Student: The target is acyl-coenzyme A thioesterase THEM4 from Bryobacterales.

Target sequence: MSASVGVELAGKQLHARPHSRCFVCGQDNPAGLKIAFRRMEGDGVAAAWTPETPWEGFRGIVHGGLVSTVLDEAMSKAVAASGNEALTAELRVRFRLPVRSKETFAIRGWIVRRNKRLIETEAVLTDLRGIEHSHAWGRFLSLLKAK

Starting binder: SSDFSGDFTEEQLRWLDENSSMLTVVIESLGVERVLREVARLYRNGEMPRSVFRAFLRFASREYGVEDPEEYFNQ

Structure prediction before any mutation:
């Protein structure tokens, strides 16, 4: 995808684009997580993540909001990889097992279906045993940019 | 030292089928040696079944050329 966009407010069209200082994936954000997503065969993206202690909510356990942020990013990346420019409209997360800091997880995100401007997605966070710790469902709204 | 070529159970093969994408992502992102150390730690802590650990070692040996996978059984 070749488009670059910025975010504007006050009645202007919102734009979405990859961002080198993104909190989740931006390599230039000194406070960021620096999670590197890659394309999977098919319609998905994936990354490995070993969360560090500053992201804890309870001692030894990553804050659920941060887990949600990472899953949202995975789904957003899948939407972008499919050639769609879109923003998160809804996010639902189910937390099945705690995400411990210093433990390695795999993250996957993918598109489930698309209907006009609505893009429905899912993401999962899985440990090295293959056990799912969290599952997310997202609804993204396409910005409908035409060139 | 390389007895990983023949004796996987149907359960281990199913686990590999279900998890090969995860294995690939993690190994290629972090490096096979780091991942094996983390997996071996889980095994030694009783947090990973031996069958899953063995499947990991076989995958690493076959796909990434790990030469002494049995070293990780004894750590």
């Amino acid at each position: 995808m070749s488009a670059s966009v910025g975010v504007e407010l006050a009645g202007k069209q919102l734009h979405a684009r990859p961002h080198s200082r993104c909190f989740v994936c931006g390599q230039d954000n000194p406070a960021g997580l620096k999670i590197a997503f890659r394309r999977m065969e098919g319609d998905g993206v994936a990354a490995a993540w070993t969360p560090e202690t500053p992201w804890e909510g309870f001692r030894g356990i990553v804050h659920g909001g941060l887990v949600s942020t990472v899953l949202d990013e995975a789904m957003s990346k899948a939407v972008a990889a499919s050639g769609n420019e879109a923003l998160t409209a809804e996010l639902r997360v189910r937390f099945r097992l705690p995400v411990r800091s210093k433990e390695t997880f795999a993250i996957r995100g993918w598109i489930v279906r698309r209907n006009k401007r609505l893009i429905e997605t899912e993401a999962v966070l899985t440990d090295l045993r293959g056990i799912e710790h969290s599952h997310a469902w997202g609804r993204f709204l396409s910005l409908l940019k035409a060139k | 030292s390389s007895d990983f070529s023949g004796d996987f159970t149907e359960e281990q093969l199913r686990w590999l089928d279900e998890n090969s994408s995860m294995l690939t992502v993690v190994i290629e992102s972090l490096g096979v040696e780091r991942v094996l150390r983390e997996v071996a730690r889980l095994y030694r802590n009783g947090e990973m079944p031996r069958s899953v650990f063995r499947a990991f070692l076989r995958f690493a040996s076959r796909e990434y050329g790990v030469e002494d996978p049995e070293e990780y059984f004894n750590q």

Tutor: All structures and binding effects here are computed, and only experiments could confirm them.

Student: What do E28D and F56H do in the first trial?

Tutor: The binder is predicted to bind better, and this becomes the working design. In helix 1, the shorter D28 keeps the salt bridge to target R38, which binder S29 now hydrogen-bonds too. In helix 3, H56 rests against target L128 as phenylalanine did, but adds a hydrogen bond to its backbone. Either substitution could be responsible.

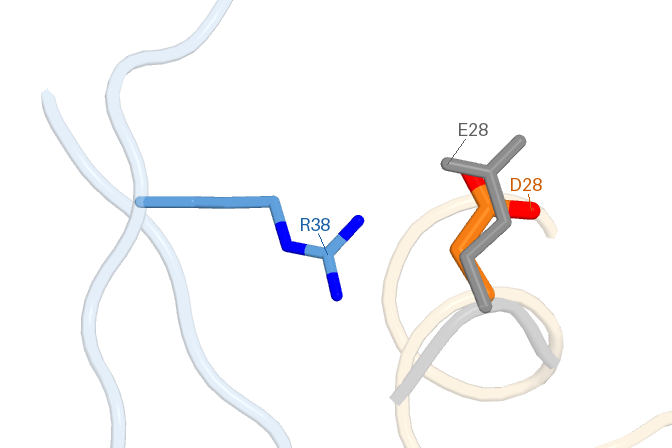
E28D beside target R38, with the old side chain gray, the new one orange and target residues blue. In every panel, a dashed line is a polar contact in that particular model; some don't hold up in repeat predictions, and the text doesn't count them.

Student: What about V25E with R58K?

Tutor: Predicted binding is about the same, so neither is kept. E25 gives up valine's contact with target M40 and pairs with target R38, while binder D28 loses that pairing, so one salt bridge seems merely to replace another. Neither residue at 58 has a lasting target contact.

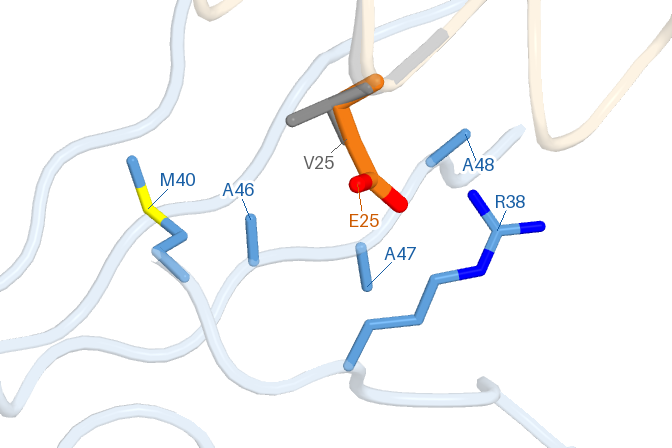
V25E with target R38, M40, A46, A47 and A48.

Student: And D28T with E38L?

Tutor: That pair is predicted to bind worse. Uncharged T28 cannot form the salt bridge to target R38, and leucine at binder position 38, in helix 2, cannot hydrogen-bond to target T104. Binder R34 also lets go of target T50.

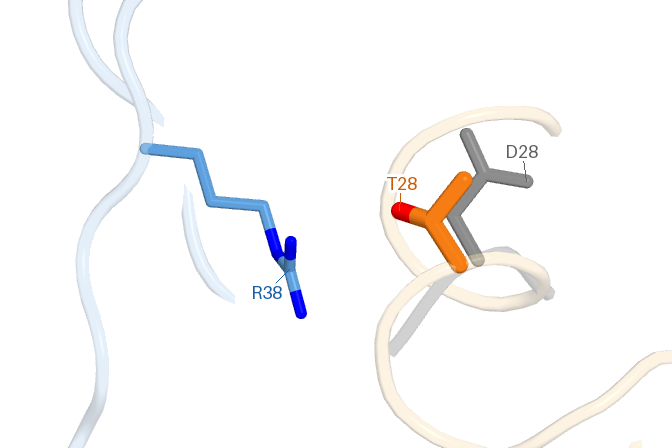
D28T beside target R38.

Student: How do N19M, D28E, L30M and R34H fare?

Tutor: They are predicted to bind worse. M19 gains contact with target G130, E28 keeps the salt bridge, M30 trades target T104 for W49, and H34 bonds to T104 instead of T50. Meanwhile binder W15 loses target R129 and binder M22 loses target L128, which may outweigh the gains.

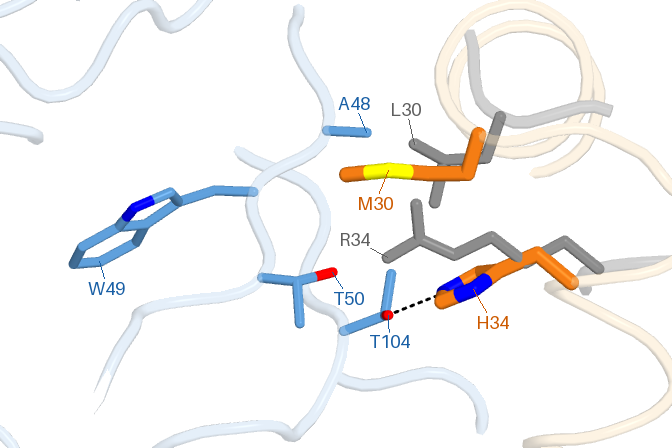
L30M and R34H with target A48, W49, T50 and T104.

Student: Suppose the substitutions are V26F, L30G, L42V and V52L?

Tutor: The prediction is far worse binding. F26 spreads across more of the target and L52 reaches target R129. But glycine has no side chain to cover target A48 and T104, and the shorter V42 hardly reaches L128. Binder M22 also loses target A106 and L128, perhaps displaced by the phenylalanine.

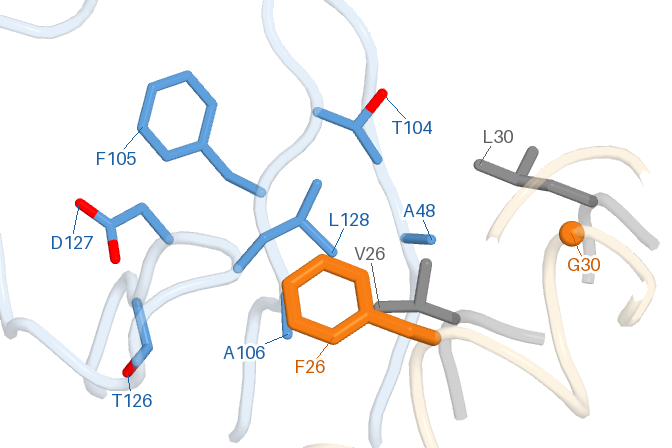
V26F and L30G with target A48, T104, A106, L128 and their neighbors.

Student: What happens with W15D, M22F, V25Y and L42V?

Tutor: This variant is predicted to bind far worse. Tryptophan lies against target R129 and hydrogen-bonds to its backbone, whereas the small D15 does neither. F22 shifts from target A106 toward R129 and G130, Y25 trades target A47 for R108, and V42 leaves L128. The binder's bonds to target R38 disappear too.

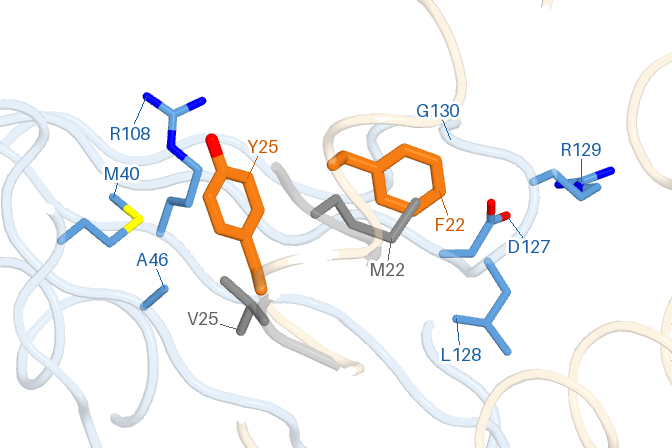
V25Y and M22F with target M40, A46, R108 and D127 through G130.

Student: And W15Y, S29D, E38R and E47Q?

Tutor: Expect far worse binding. Y15 still lies against target R129 but bonds to the backbone of L128 instead. D29 loses serine's hydrogen bond to target R38, while the binder's new R38 bonds to target T50 and T104. Neutral Q47, in the loop after helix 2, keeps its backbone bond to target R129 but forfeits the salt bridge to R100.

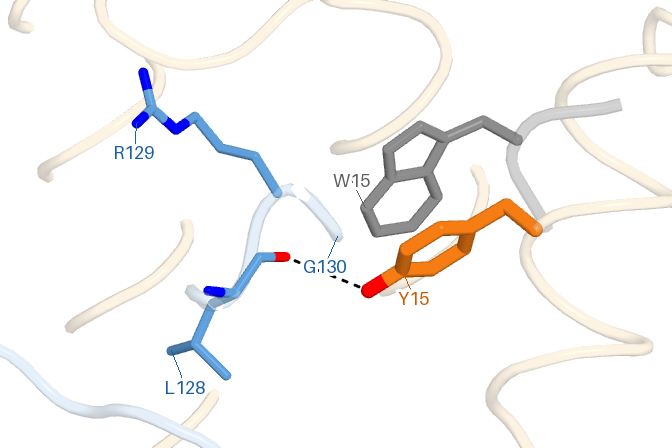
W15Y with target L128, R129 and G130.

Student: What do M22F, L30K, E47K and V52M give?

Tutor: They are predicted to bind far worse, with no reliable placement on the target, so the new contacts are unknown. K47 may be repelled by target R100, and K30 puts a charge where leucine covered target A48 and T104. The roles of F22 and M52 cannot be separated out.

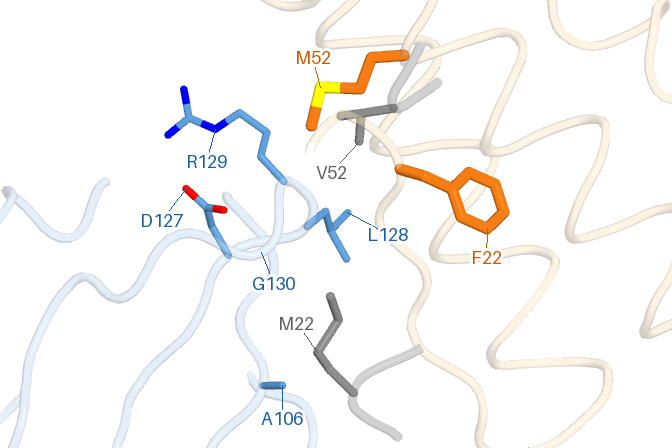
M22F and V52M laid onto the working design's pose, with target A106 and D127 through G130.

Student: How about D28Y with H56L?

Tutor: Predicted binding is far worse. Y28 leans on target R38 without a salt bridge, and binder S29 loses its bond there. L56 cannot donate histidine's hydrogen bond and only grazes target L128. Both polar contacts gained in the first trial are gone.

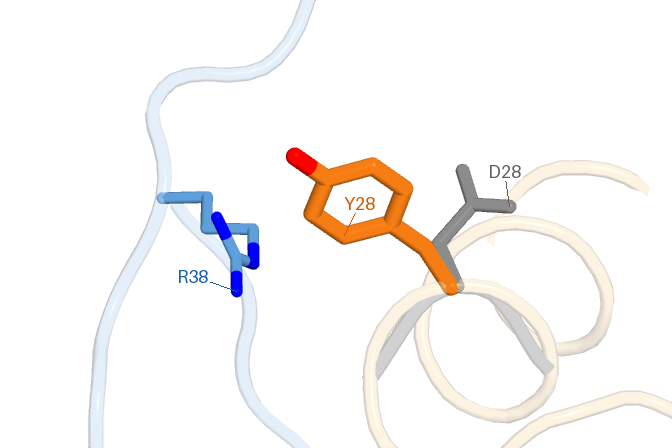
D28Y beside target R38.

Student: And L30N with E47R?

Tutor: These are predicted to bind far worse, and the binder finds no dependable pose. As with K30 and K47, a hydrophobic contact turns polar and the partner of target R100 turns positive. Either change could explain it.

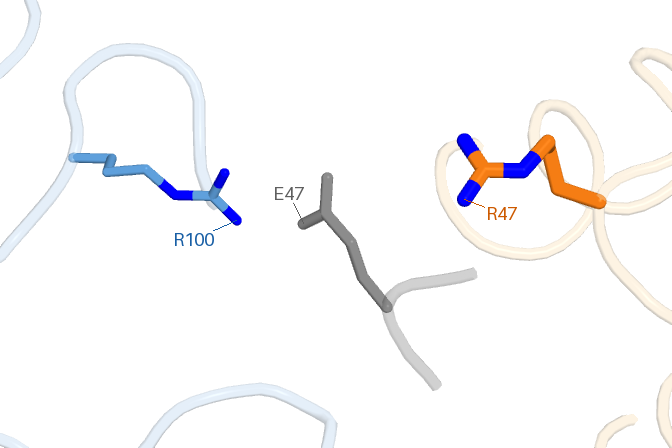
E47R laid onto the working design's pose, beside target R100.

Student: What comes of V26I, S29D, R34E and E38N?

Tutor: The models point to far worse binding. I26 keeps target A106 but exchanges L128 for A48, and D29 also settles against A48. Binder positions 29, 34 and 38 lose their hydrogen bonds to target R38, T50 and T104 respectively, a plausible cause.

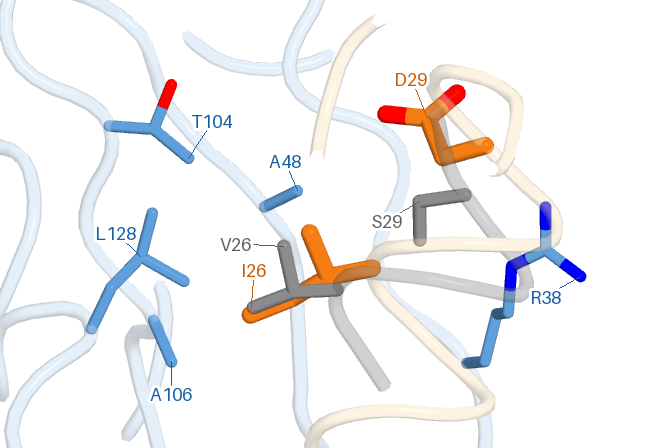
V26I and S29D with target R38, A48, T104, A106 and L128.

Student: What about W15Y with R34A?

Tutor: It is predicted to bind worse. Y15 again moves its hydrogen bond to the backbone of target L128, and alanine cannot bond to target T50. Binder M22 and V26 both lose L128, as in the earlier Y15 variant, hinting that tyrosine seats helix 1 differently.

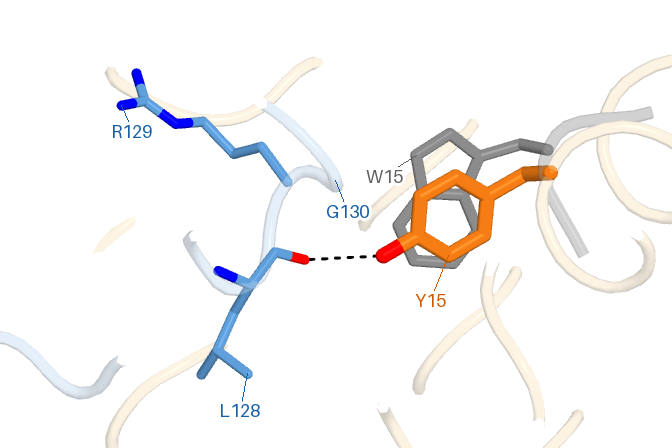
W15Y beside target L128, R129 and G130.

Student: And D28E with M48W?

Tutor: Binding is predicted to be worse. E28 preserves the salt bridge, and W48, in the binder's loop, adds target D127 to methionine's contacts with L128 and R129. Neighboring E47 loses its backbone bond to R129, so the bulky ring may disturb the loop, though E28 could also contribute.

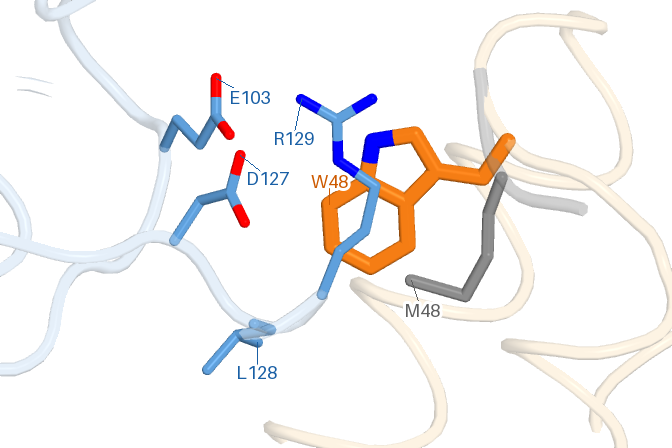
M48W with target E103, D127, L128 and R129.

Student: What do Q12E, E18R, E67K and D68N do?

Tutor: This variant is predicted to bind better and becomes the working design. None of these positions, in helix 1 and a loop near the binder's end, holds a target contact before or after. Binder E38 gains a bond to the backbone of target T104 and nestles against T104 and L128. The binder becomes less negative, but the contacts do not show how these substitutions help.

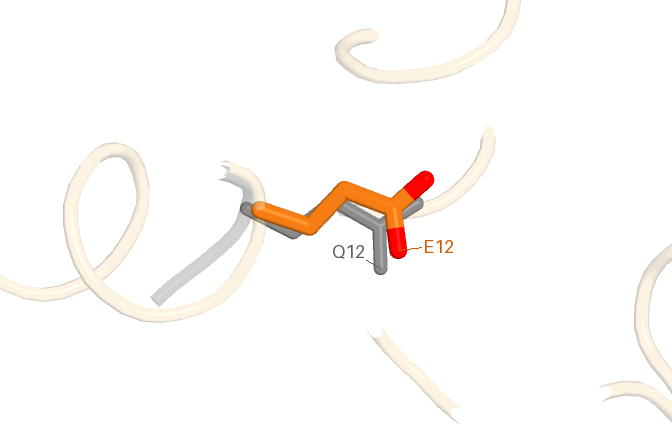
Q12E, with no target residue close enough to be drawn.

Student: How do W15E, L42M, E47A and P49V fare?

Tutor: They are predicted to bind worse. M42 reaches target L128 and R129, where leucine now only brushes R100. However, E15 and V49 lose the contacts that the tryptophan and proline rings made with R129, and A47 has no charge to pair with R100.

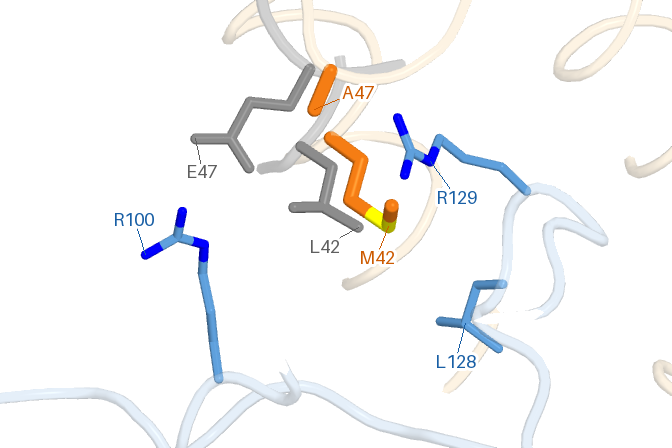
E47A and L42M with target R100, L128 and R129.

Student: And V25W, V26F, E38R and H56W?

Tutor: Far worse binding is predicted. W56 retains the backbone bond to target L128, and the binder's R38 bonds to target T50 and T104 but loses glutamate's close fit. W25 and F26 touch more of the target, yet binder M22 loses A106 and L128, as it did with F26 before. Crowding in helix 1 is a possible reason.

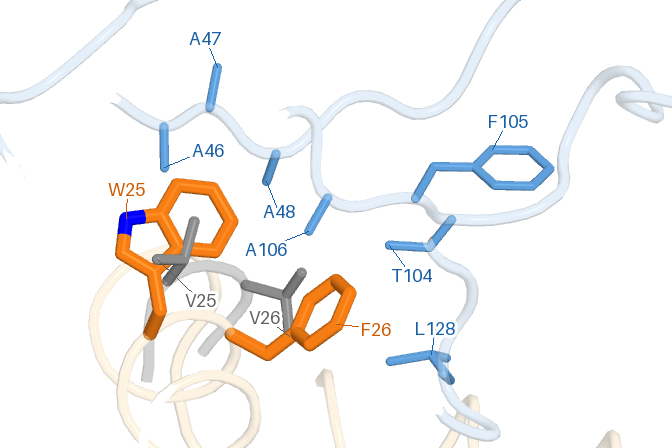
V26F and V25W with target A46 through A48, T104 through A106 and L128.

Student: Which design is best overall?

Tutor: The one carrying E28D, F56H, Q12E, E18R, E67K and D68N. It is predicted to bind far better than the start, with a confidently modelled interface.

Final binder: SSDFSGDFTEEELRWLDRNSSMLTVVIDSLGVERVLREVARLYRNGEMPRSVFRAHLRFASREYGVKNPEEYFNQ

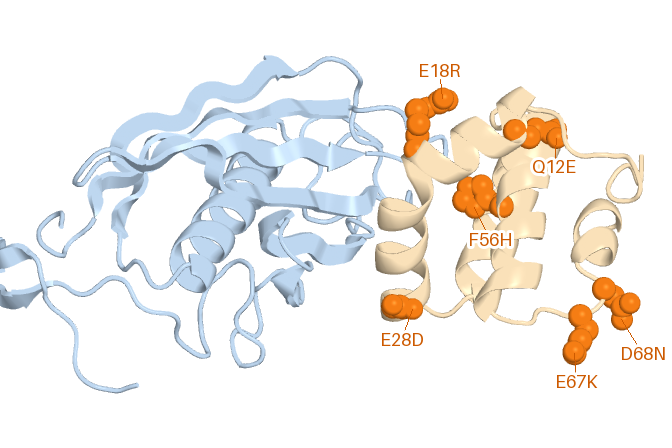
The final complex, with the target pale blue, the binder pale orange and side chains that differ from the start as orange spheres.

Student: What does this target want from a binder?

Tutor: Substitutions always came in groups, so each preference is an inference. The predictions favor moderately sized hydrophobic side chains on the target's strands and around L128: binder V25 over target M40, A46 and A47, M22 and V26 over A106 and L128, L30 over A48 and T104, and V39 and M48 against L128. Binder W15 and P49 supply rings beside target R129.

They also favor polar partners around that patch: binder E47 for target R100, R34 for T50, E38 for T104, H56 for the L128 backbone, and S29 for target R38. An acid at binder position 28 also looks preferable, although its salt bridge is not among the final contacts.

The predictions argue against aromatic bulk at binder positions 22, 25, 26 and 48, polar residues or glycine at 30, replacing W15, and neutralizing or reversing the charge at 47.